A phenylalanine stands out from a strand of the fungal protein cerato-platanin, offering its aromatic ring to an antibody Fv. Around it lie small hydrophobic side chains, a glutamate and loops with accessible backbone groups.

Target sequence: MRVSVLSSLTALAMSTLVFAQITPPIYDEVSFSSKYTDTNASVDTLTCGDQLAAEGYATVGAIPGNIAGFANITSADSSLCGKCYVLEYAGAFLTVRVVDTAGDGFVVTKGAYETLTGNQTPIPPSVDARVLEGPTSC

Starting Fv: VH: EVQLVESGGGLVQPGGSLRLSCAASGFTSSVYQDHWVRQAPGKGLEWVASIVARYGLIYYADSVKGRFTISADTSKNTAYLQMNSLRAEDTAVYYCARTDIDYGPAPALEYWGQGTLVTVSS VL: DIQMTQSPSSLSASVGDRVTITCRASQSIGDWFAWYQQKPGKAPKLLIYSASSLQSGVPSRFSGSRSGTDFTLTISSLQPEDFATYYCQQGFGGTFTFGEGTKVEIK

The structures and binding outcomes described here are all predictions, with no affinity measurements behind them. Numbering runs sequentially along each chain and follows no antibody scheme. Antibody residues are marked VH or VL, and unmarked residues belong to the target.

In the starting complex, VH L57 and VH I101 rest against that phenylalanine, F93, while VH R54 and VH Y55 engage the glutamate, E133. VL meets the loops around A90 and G118. Each design is built on and compared with the baseline, the best design up to that point.

## Design 1: VH 57 and VL 93

The mutations are L to Q at position 57 of VH and G to S at position 93 of VL. The leucine, in CDR-H2, lies against F93, and the glycine, in CDR-L3, shares a backbone hydrogen bond with A90.

Predicted affinity falls, and neither mutation is kept. VH Q57 reaches E88, F93 and L132, and VL S93 preserves the backbone bond. A polar amide may suit this largely hydrophobic patch less well than leucine, although the serine could also be responsible.

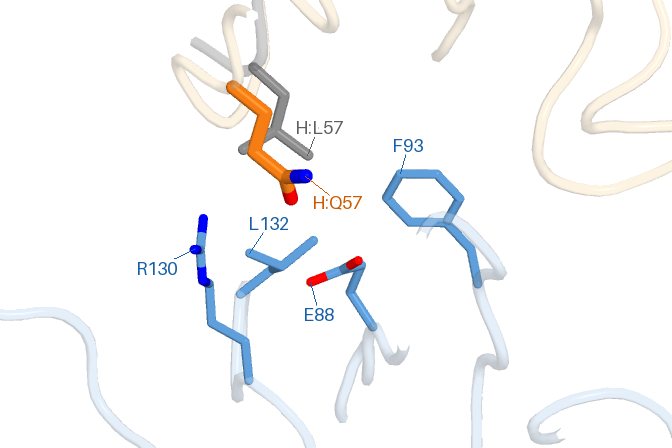
L to Q at position 57 of VH, with the old side chain gray, the new one orange, and target residues E88, F93, R130 and L132 blue. Dashes in these pictures mark polar contacts in a single prediction; the text counts only contacts that most of the models share.

## Design 2: VH 102 and VL 32

This design combines D to I at position 102 of VH with W to Y at position 32 of VL. The CDR-H3 aspartate hydrogen-bonds to T95, while the CDR-L1 tryptophan covers A90, A92, T117 and G118.

Computed binding goes up, making this the baseline. The Fv shifts, VH I102 settles against V86, and VL D31 gains packing with G118. VL Y32 keeps the tryptophan's partners and adds hydrogen bonds to the backbone of Y89 and L116. Either mutation could help: one puts a nonpolar group beside a valine, and the other offers a hydroxyl to exposed backbone.

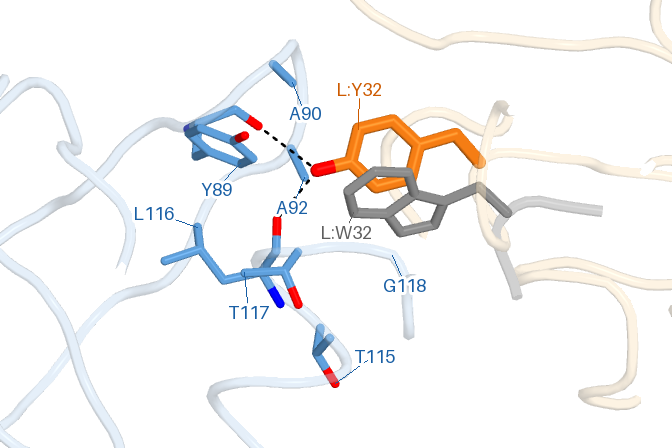
W to Y at position 32 of VL, with target residues Y89, A90, A92 and T115 through G118.

## Design 3: VH 57

The only mutation is L to I at position 57 of VH. In the current baseline, this leucine touches both F93 and L132.

Predicted affinity falls sharply, so leucine stays. The variant cannot be placed reliably on the target, leaving its contacts unknown. Because the two residues are hydrophobic isomers, shape is the likely issue: isoleucine branches closer to the backbone.

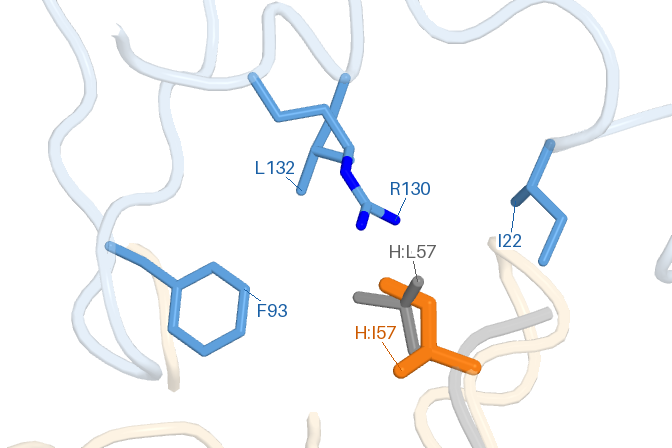
L to I at position 57 of VH, overlaid on the baseline pose near target residues F93, R130 and L132.

## Design 4: VL 32 and VL 94

VL receives Y to V at position 32 and G to D at position 94. The tyrosine covers A90, A92, T117 and G118 and bonds to the backbone of Y89 and L116. The CDR-L3 glycine only grazes A90 and G91.

Computed binding is essentially unchanged, and the baseline stands. In a shifted pose, VL V32 touches just G118, VL D94 finds no stable partner, and VL D31 loses its packing with G118. The contacts do not explain why these losses cost so little.

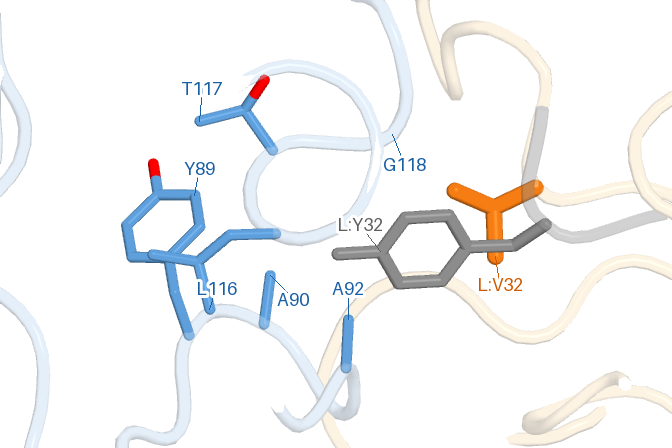
Y to V at position 32 of VL, with target residues Y89, A90, A92 and L116 through G118.

## Design 5: VH 54

The mutation R to K at position 54 of VH replaces the CDR-H2 arginine that forms a salt bridge with E133.

Predicted affinity holds about level, and arginine is retained. The pose moves, but lysine makes the same salt bridge, suggesting that either positively charged group can serve.

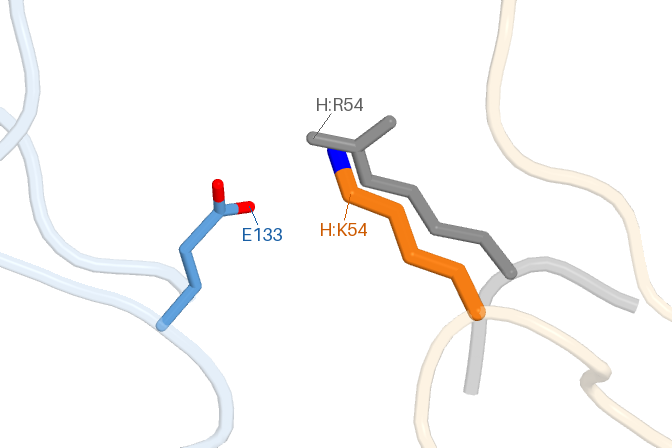
R to K at position 54 of VH, beside target residue E133.

## Design 6: VH 55 and VH 102

VH takes Y to I at position 55 and I to F at position 102. The CDR-H2 tyrosine lies across V86, L132 and E133 and hydrogen-bonds to that glutamate. The isoleucine being replaced touches V86.

There is little change in computed binding, and the pair is set aside. VH I55 retains only L132, whereas VH F102 spreads over C84, V86, T95, T136 and C138 and bonds to T95 through its own backbone. As the Fv moves, VH V31 meets E133, and VH Q33 and VH A106 meet F93. Meanwhile, VH L57 leaves F93 and L132, and VL Y32 loses its bond to Y89. Gains and losses plausibly cancel.

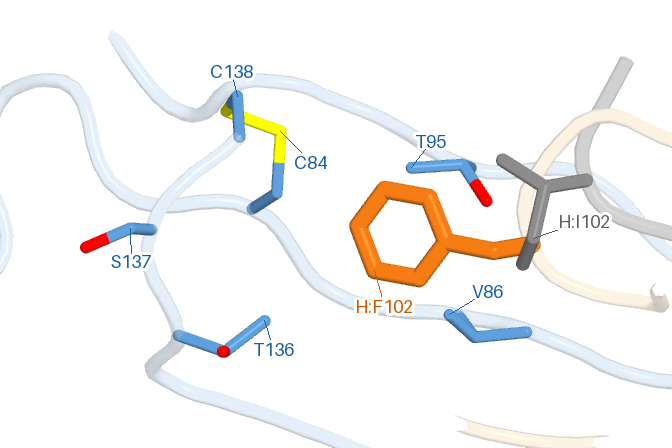
I to F at position 102 of VH, among target residues C84, V86, T95, T136 and C138.

## Design 7: VH 106

In CDR-H3, A to L at position 106 of VH enlarges a side chain that only brushes F93.

Predicted affinity stays roughly where it was, as does the baseline. Leucine makes fuller contact with the ring, but the pose also shifts, and that adjustment may offset the added packing.

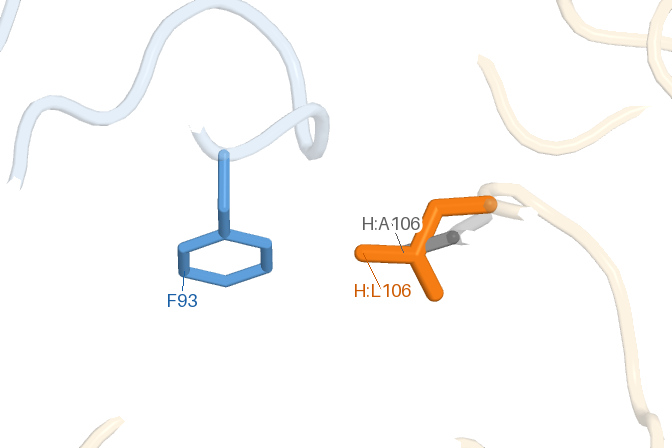
A to L at position 106 of VH, beside target residue F93.

## Design 8: VH 55 and VL 31

Here Y to N at position 55 of VH accompanies D to F at position 31 of VL. The tyrosine contacts V86, L132 and E133. The CDR-L1 aspartate sits against G118 and N119, bonding backbone to backbone with the former and also hydrogen-bonding to the latter.

Computed binding goes down steeply, and both mutations are dropped. VH N55 touches only L132. VL F31 keeps the G118 bond and rests on N119, but hydrogen bonds to N119 disappear both here and at framework residue VL R66. The altered pose brings VH Q33 and VH A106 onto F93 and VH L57 onto E88. This packing apparently cannot replace what is lost around E133 and N119, though each mutation's share is unknown.

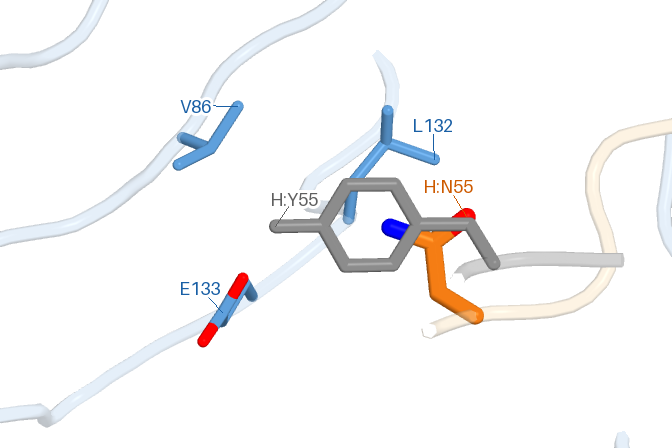
Y to N at position 55 of VH, with target residues V86, L132 and E133.

## Design 9: VH 52 and VH 57

Both mutations lie in CDR-H2 of VH: V to A at position 52 and L to I at position 57. The valine skims F93, and the leucine presses against F93 and L132.

The result is a large fall in predicted affinity, leaving the baseline in place. With the pose displaced, VH A52 has no lasting contact, VH I57 keeps only L132, and VL D31 loses its hydrogen bond to N119. Poorer coverage of F93 is a likely cause. Design 3 suggests that the isoleucine alone could account for the fall.

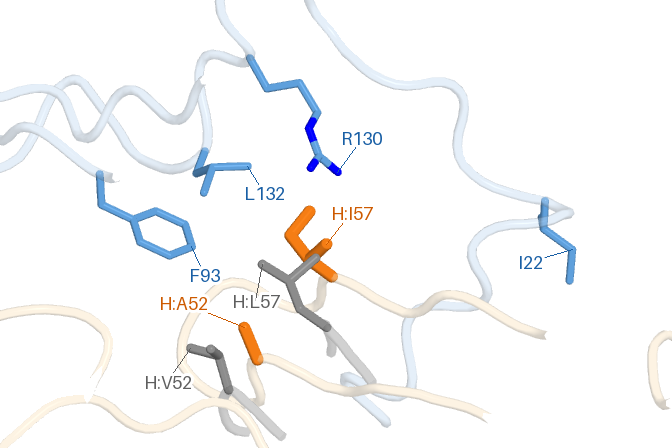
V to A at position 52 and L to I at position 57 of VH, near target residues F93, R130 and L132.

## Design 10: VH 54

The mutation is R to I at position 54 of VH, where arginine pairs with E133.

Computed binding goes down, so arginine remains. Isoleucine makes no consistent contact with the target. Together with the tolerance of lysine, this points to the value of a long, positively charged side chain here.

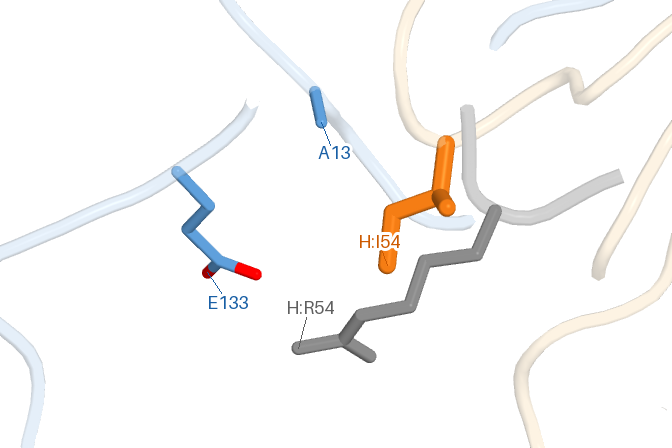
R to I at position 54 of VH, with target residues A13 and E133.

## Design 11: VH 106 and VL 31

This design joins A to S at position 106 of VH with D to N at position 31 of VL. The alanine scarcely reaches F93, while the aspartate touches and hydrogen-bonds to G118 and N119.

Predicted affinity rises, and both mutations enter the baseline. In an adjusted pose, VH S106 hydrogen-bonds to the backbone of F93, and VL Y32 gains a bond to the backbone of T117. VL N31 keeps its G118 contacts but releases N119. The new bonds to target backbone may outweigh that loss, and removing a charge could also help. Neither mutation is tested alone.

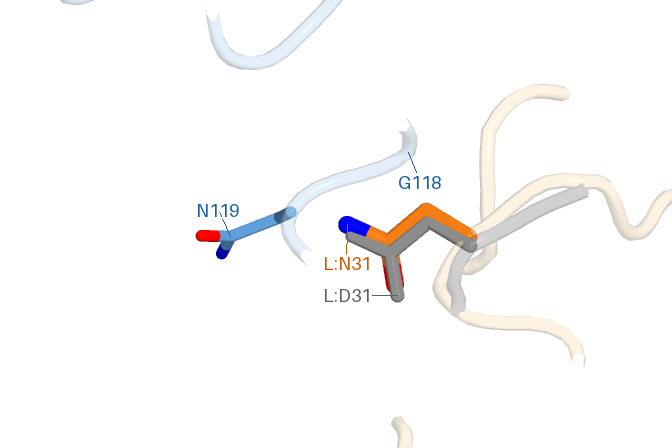
D to N at position 31 of VL, beside target residues G118 and N119.

## Design 12: VH 54 and VL 93

The mutations are R to Y at position 54 of VH and G to Y at position 93 of VL. The arginine supplies the salt bridge to E133, and the glycine pairs its backbone with that of A90.

Computed binding goes down by a wide margin, and the design is discarded. VH Y54 makes a hydrogen bond to E133 in place of the salt bridge. VL Y93 keeps the backbone bond, leans on A90 and bonds to Y89, while VH S106 loses its bond to F93. The missing charge probably contributes, and the bulk added in VL may too.

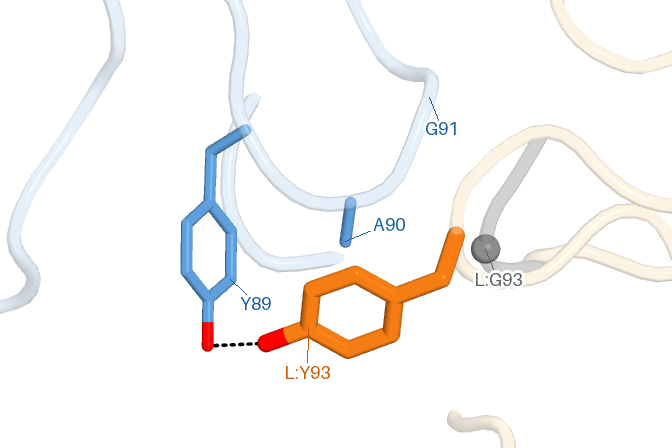
G to Y at position 93 of VL, with target residues Y89, A90 and G91.

## Design 13: VL 91

In CDR-L3, G to T at position 91 of VL alters a residue in marginal contact with A90.

Predicted affinity falls, and glycine is kept. Threonine engages A90 no more closely, and the bond from VH S106 to F93 disappears. A branched side chain may disturb the loop or neighbouring CDR-H3.

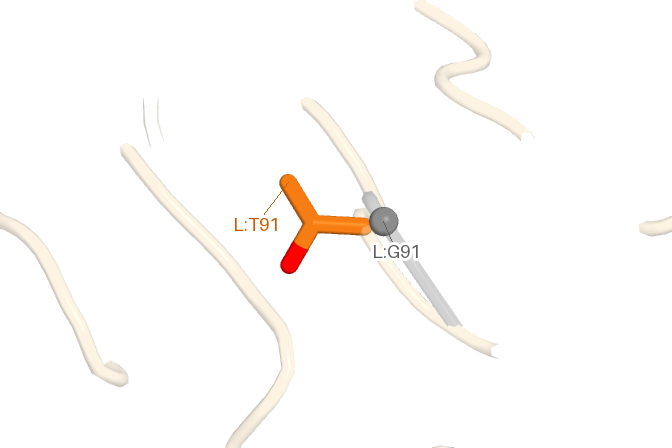
G to T at position 91 of VL, with no target residue near enough to be drawn.

## Design 14: VH 106 and VL 29

Here S to Y at position 106 of VH comes with I to T at position 29 of VL. The serine bonds to the F93 backbone, and the CDR-L1 isoleucine lightly touches Q120.

A steep fall in predicted affinity rules out the pair. VH Y106 covers G91, A92 and F93 and bonds to the backbone of G91 instead. VL T29 remains at the fringe of Q120, and VL Y32 loses its T117 bond. The tyrosine may be too large, or the threonine may weaken the internal support of CDR-L1.

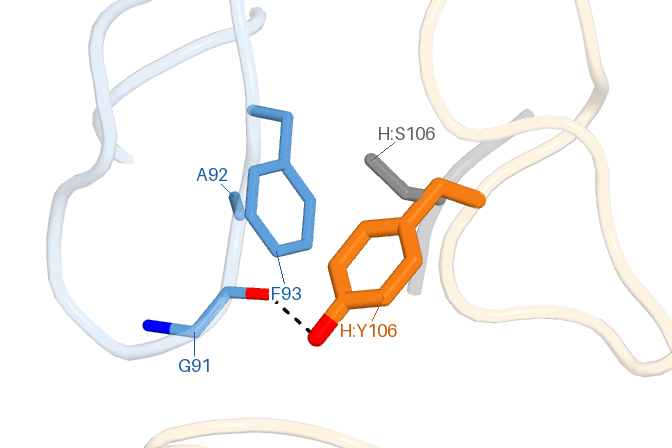
S to Y at position 106 of VH, with target residues G91, A92 and F93.

## Design 15: VL 28

The mutation S to D at position 28 of VL replaces a CDR-L1 serine that hydrogen-bonds to Q120.

Computed binding goes down, and serine stays. The aspartate lies against Q120, bonds to it through its own backbone, and also bonds to the backbone of T121. VL F92 gains contact with Q120, but VL Y32 again loses its T117 bond. That loss, or the cost of stripping water from a carboxylate, may outweigh the additions.

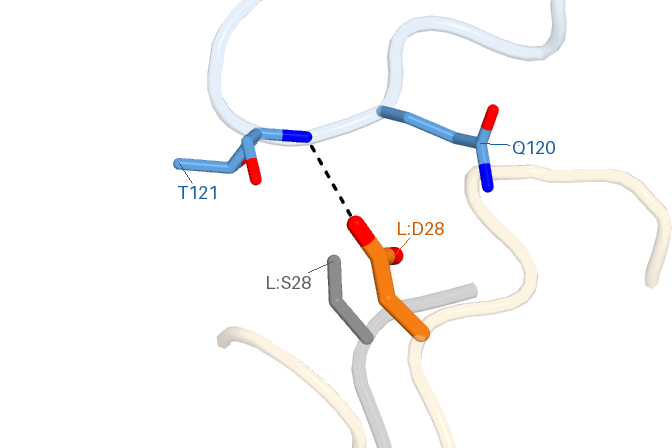
S to D at position 28 of VL, beside target residues Q120 and T121.

## Design 16: VL 92

The mutation is F to L at position 92 of VL, in CDR-L3, where the aromatic ring rests on A90.

Predicted affinity rises, and leucine joins the baseline. It makes only glancing contact with A90, and no new interactions appear to explain the gain. A smaller side chain may simply let the loop sit more comfortably.

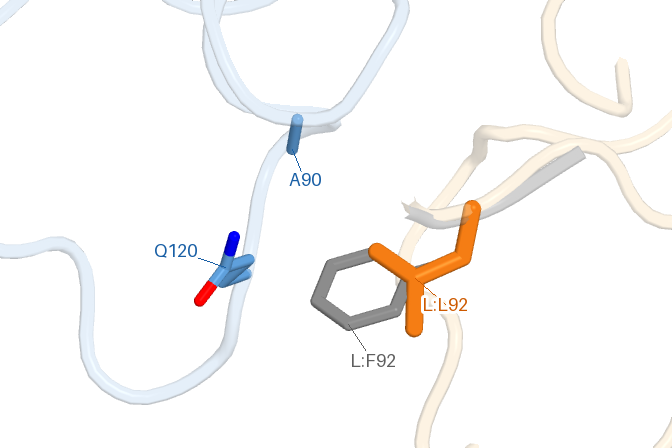
F to L at position 92 of VL, with target residues A90 and Q120.

## The resulting Fv

Design 16 is the best overall, with predicted affinity far above the start and a confidently modelled interface. It carries D to I at position 102 and A to S at position 106 in VH. In VL it carries D to N at position 31, W to Y at position 32 and F to L at position 92.

Final sequence: VH: EVQLVESGGGLVQPGGSLRLSCAASGFTSSVYQDHWVRQAPGKGLEWVASIVARYGLIYYADSVKGRFTISADTSKNTAYLQMNSLRAEDTAVYYCARTDIIYGPSPALEYWGQGTLVTVSS VL: DIQMTQSPSSLSASVGDRVTITCRASQSIGNYFAWYQQKPGKAPKLLIYSASSLQSGVPSRFSGSRSGTDFTLTISSLQPEDFATYYCQQGLGGTFTFGEGTKVEIK

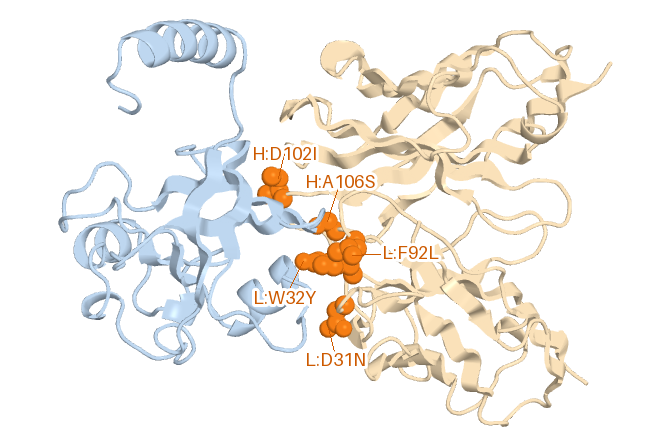
The whole final complex, with the target pale blue, the Fv pale orange, and side chains that differ from the start as orange spheres.

## What the target asks of a binder

On the target's strands, the predictions favor shaped hydrophobic packing beside a charge pair. VH L57 and VH I101 cover F93, VH I102 now rests on T95, and arginine or lysine at VH 54 pairs with E133. VH Y55 spans V86, L132 and E133, although isoleucine is tolerated there alongside VH F102. A small hydrogen-bonding residue at VH 106 reaches the F93 backbone.

Around the target's loops, the predictions favor backbone recognition. VL N31 pairs with G118, VL G93 with A90, and VL R66 with N119. VL Y32 bonds to the backbone from L116 to G118, though design 4 suggests it is not indispensable. Leucine is preferred to phenylalanine at VL 92.

The clearest things to avoid are isoleucine at VH 57, loss of the positive charge at VH 54, threonine at VL 91 and aspartate at VL 28. Glutamine at VH 57, asparagine at VH 55 and aromatic residues at VH 106, VL 31 or VL 93 are suspect, but appear only in paired mutations. Throughout, the predictions favor side chains that fit while preserving neighbouring interactions over those that merely touch more of the target.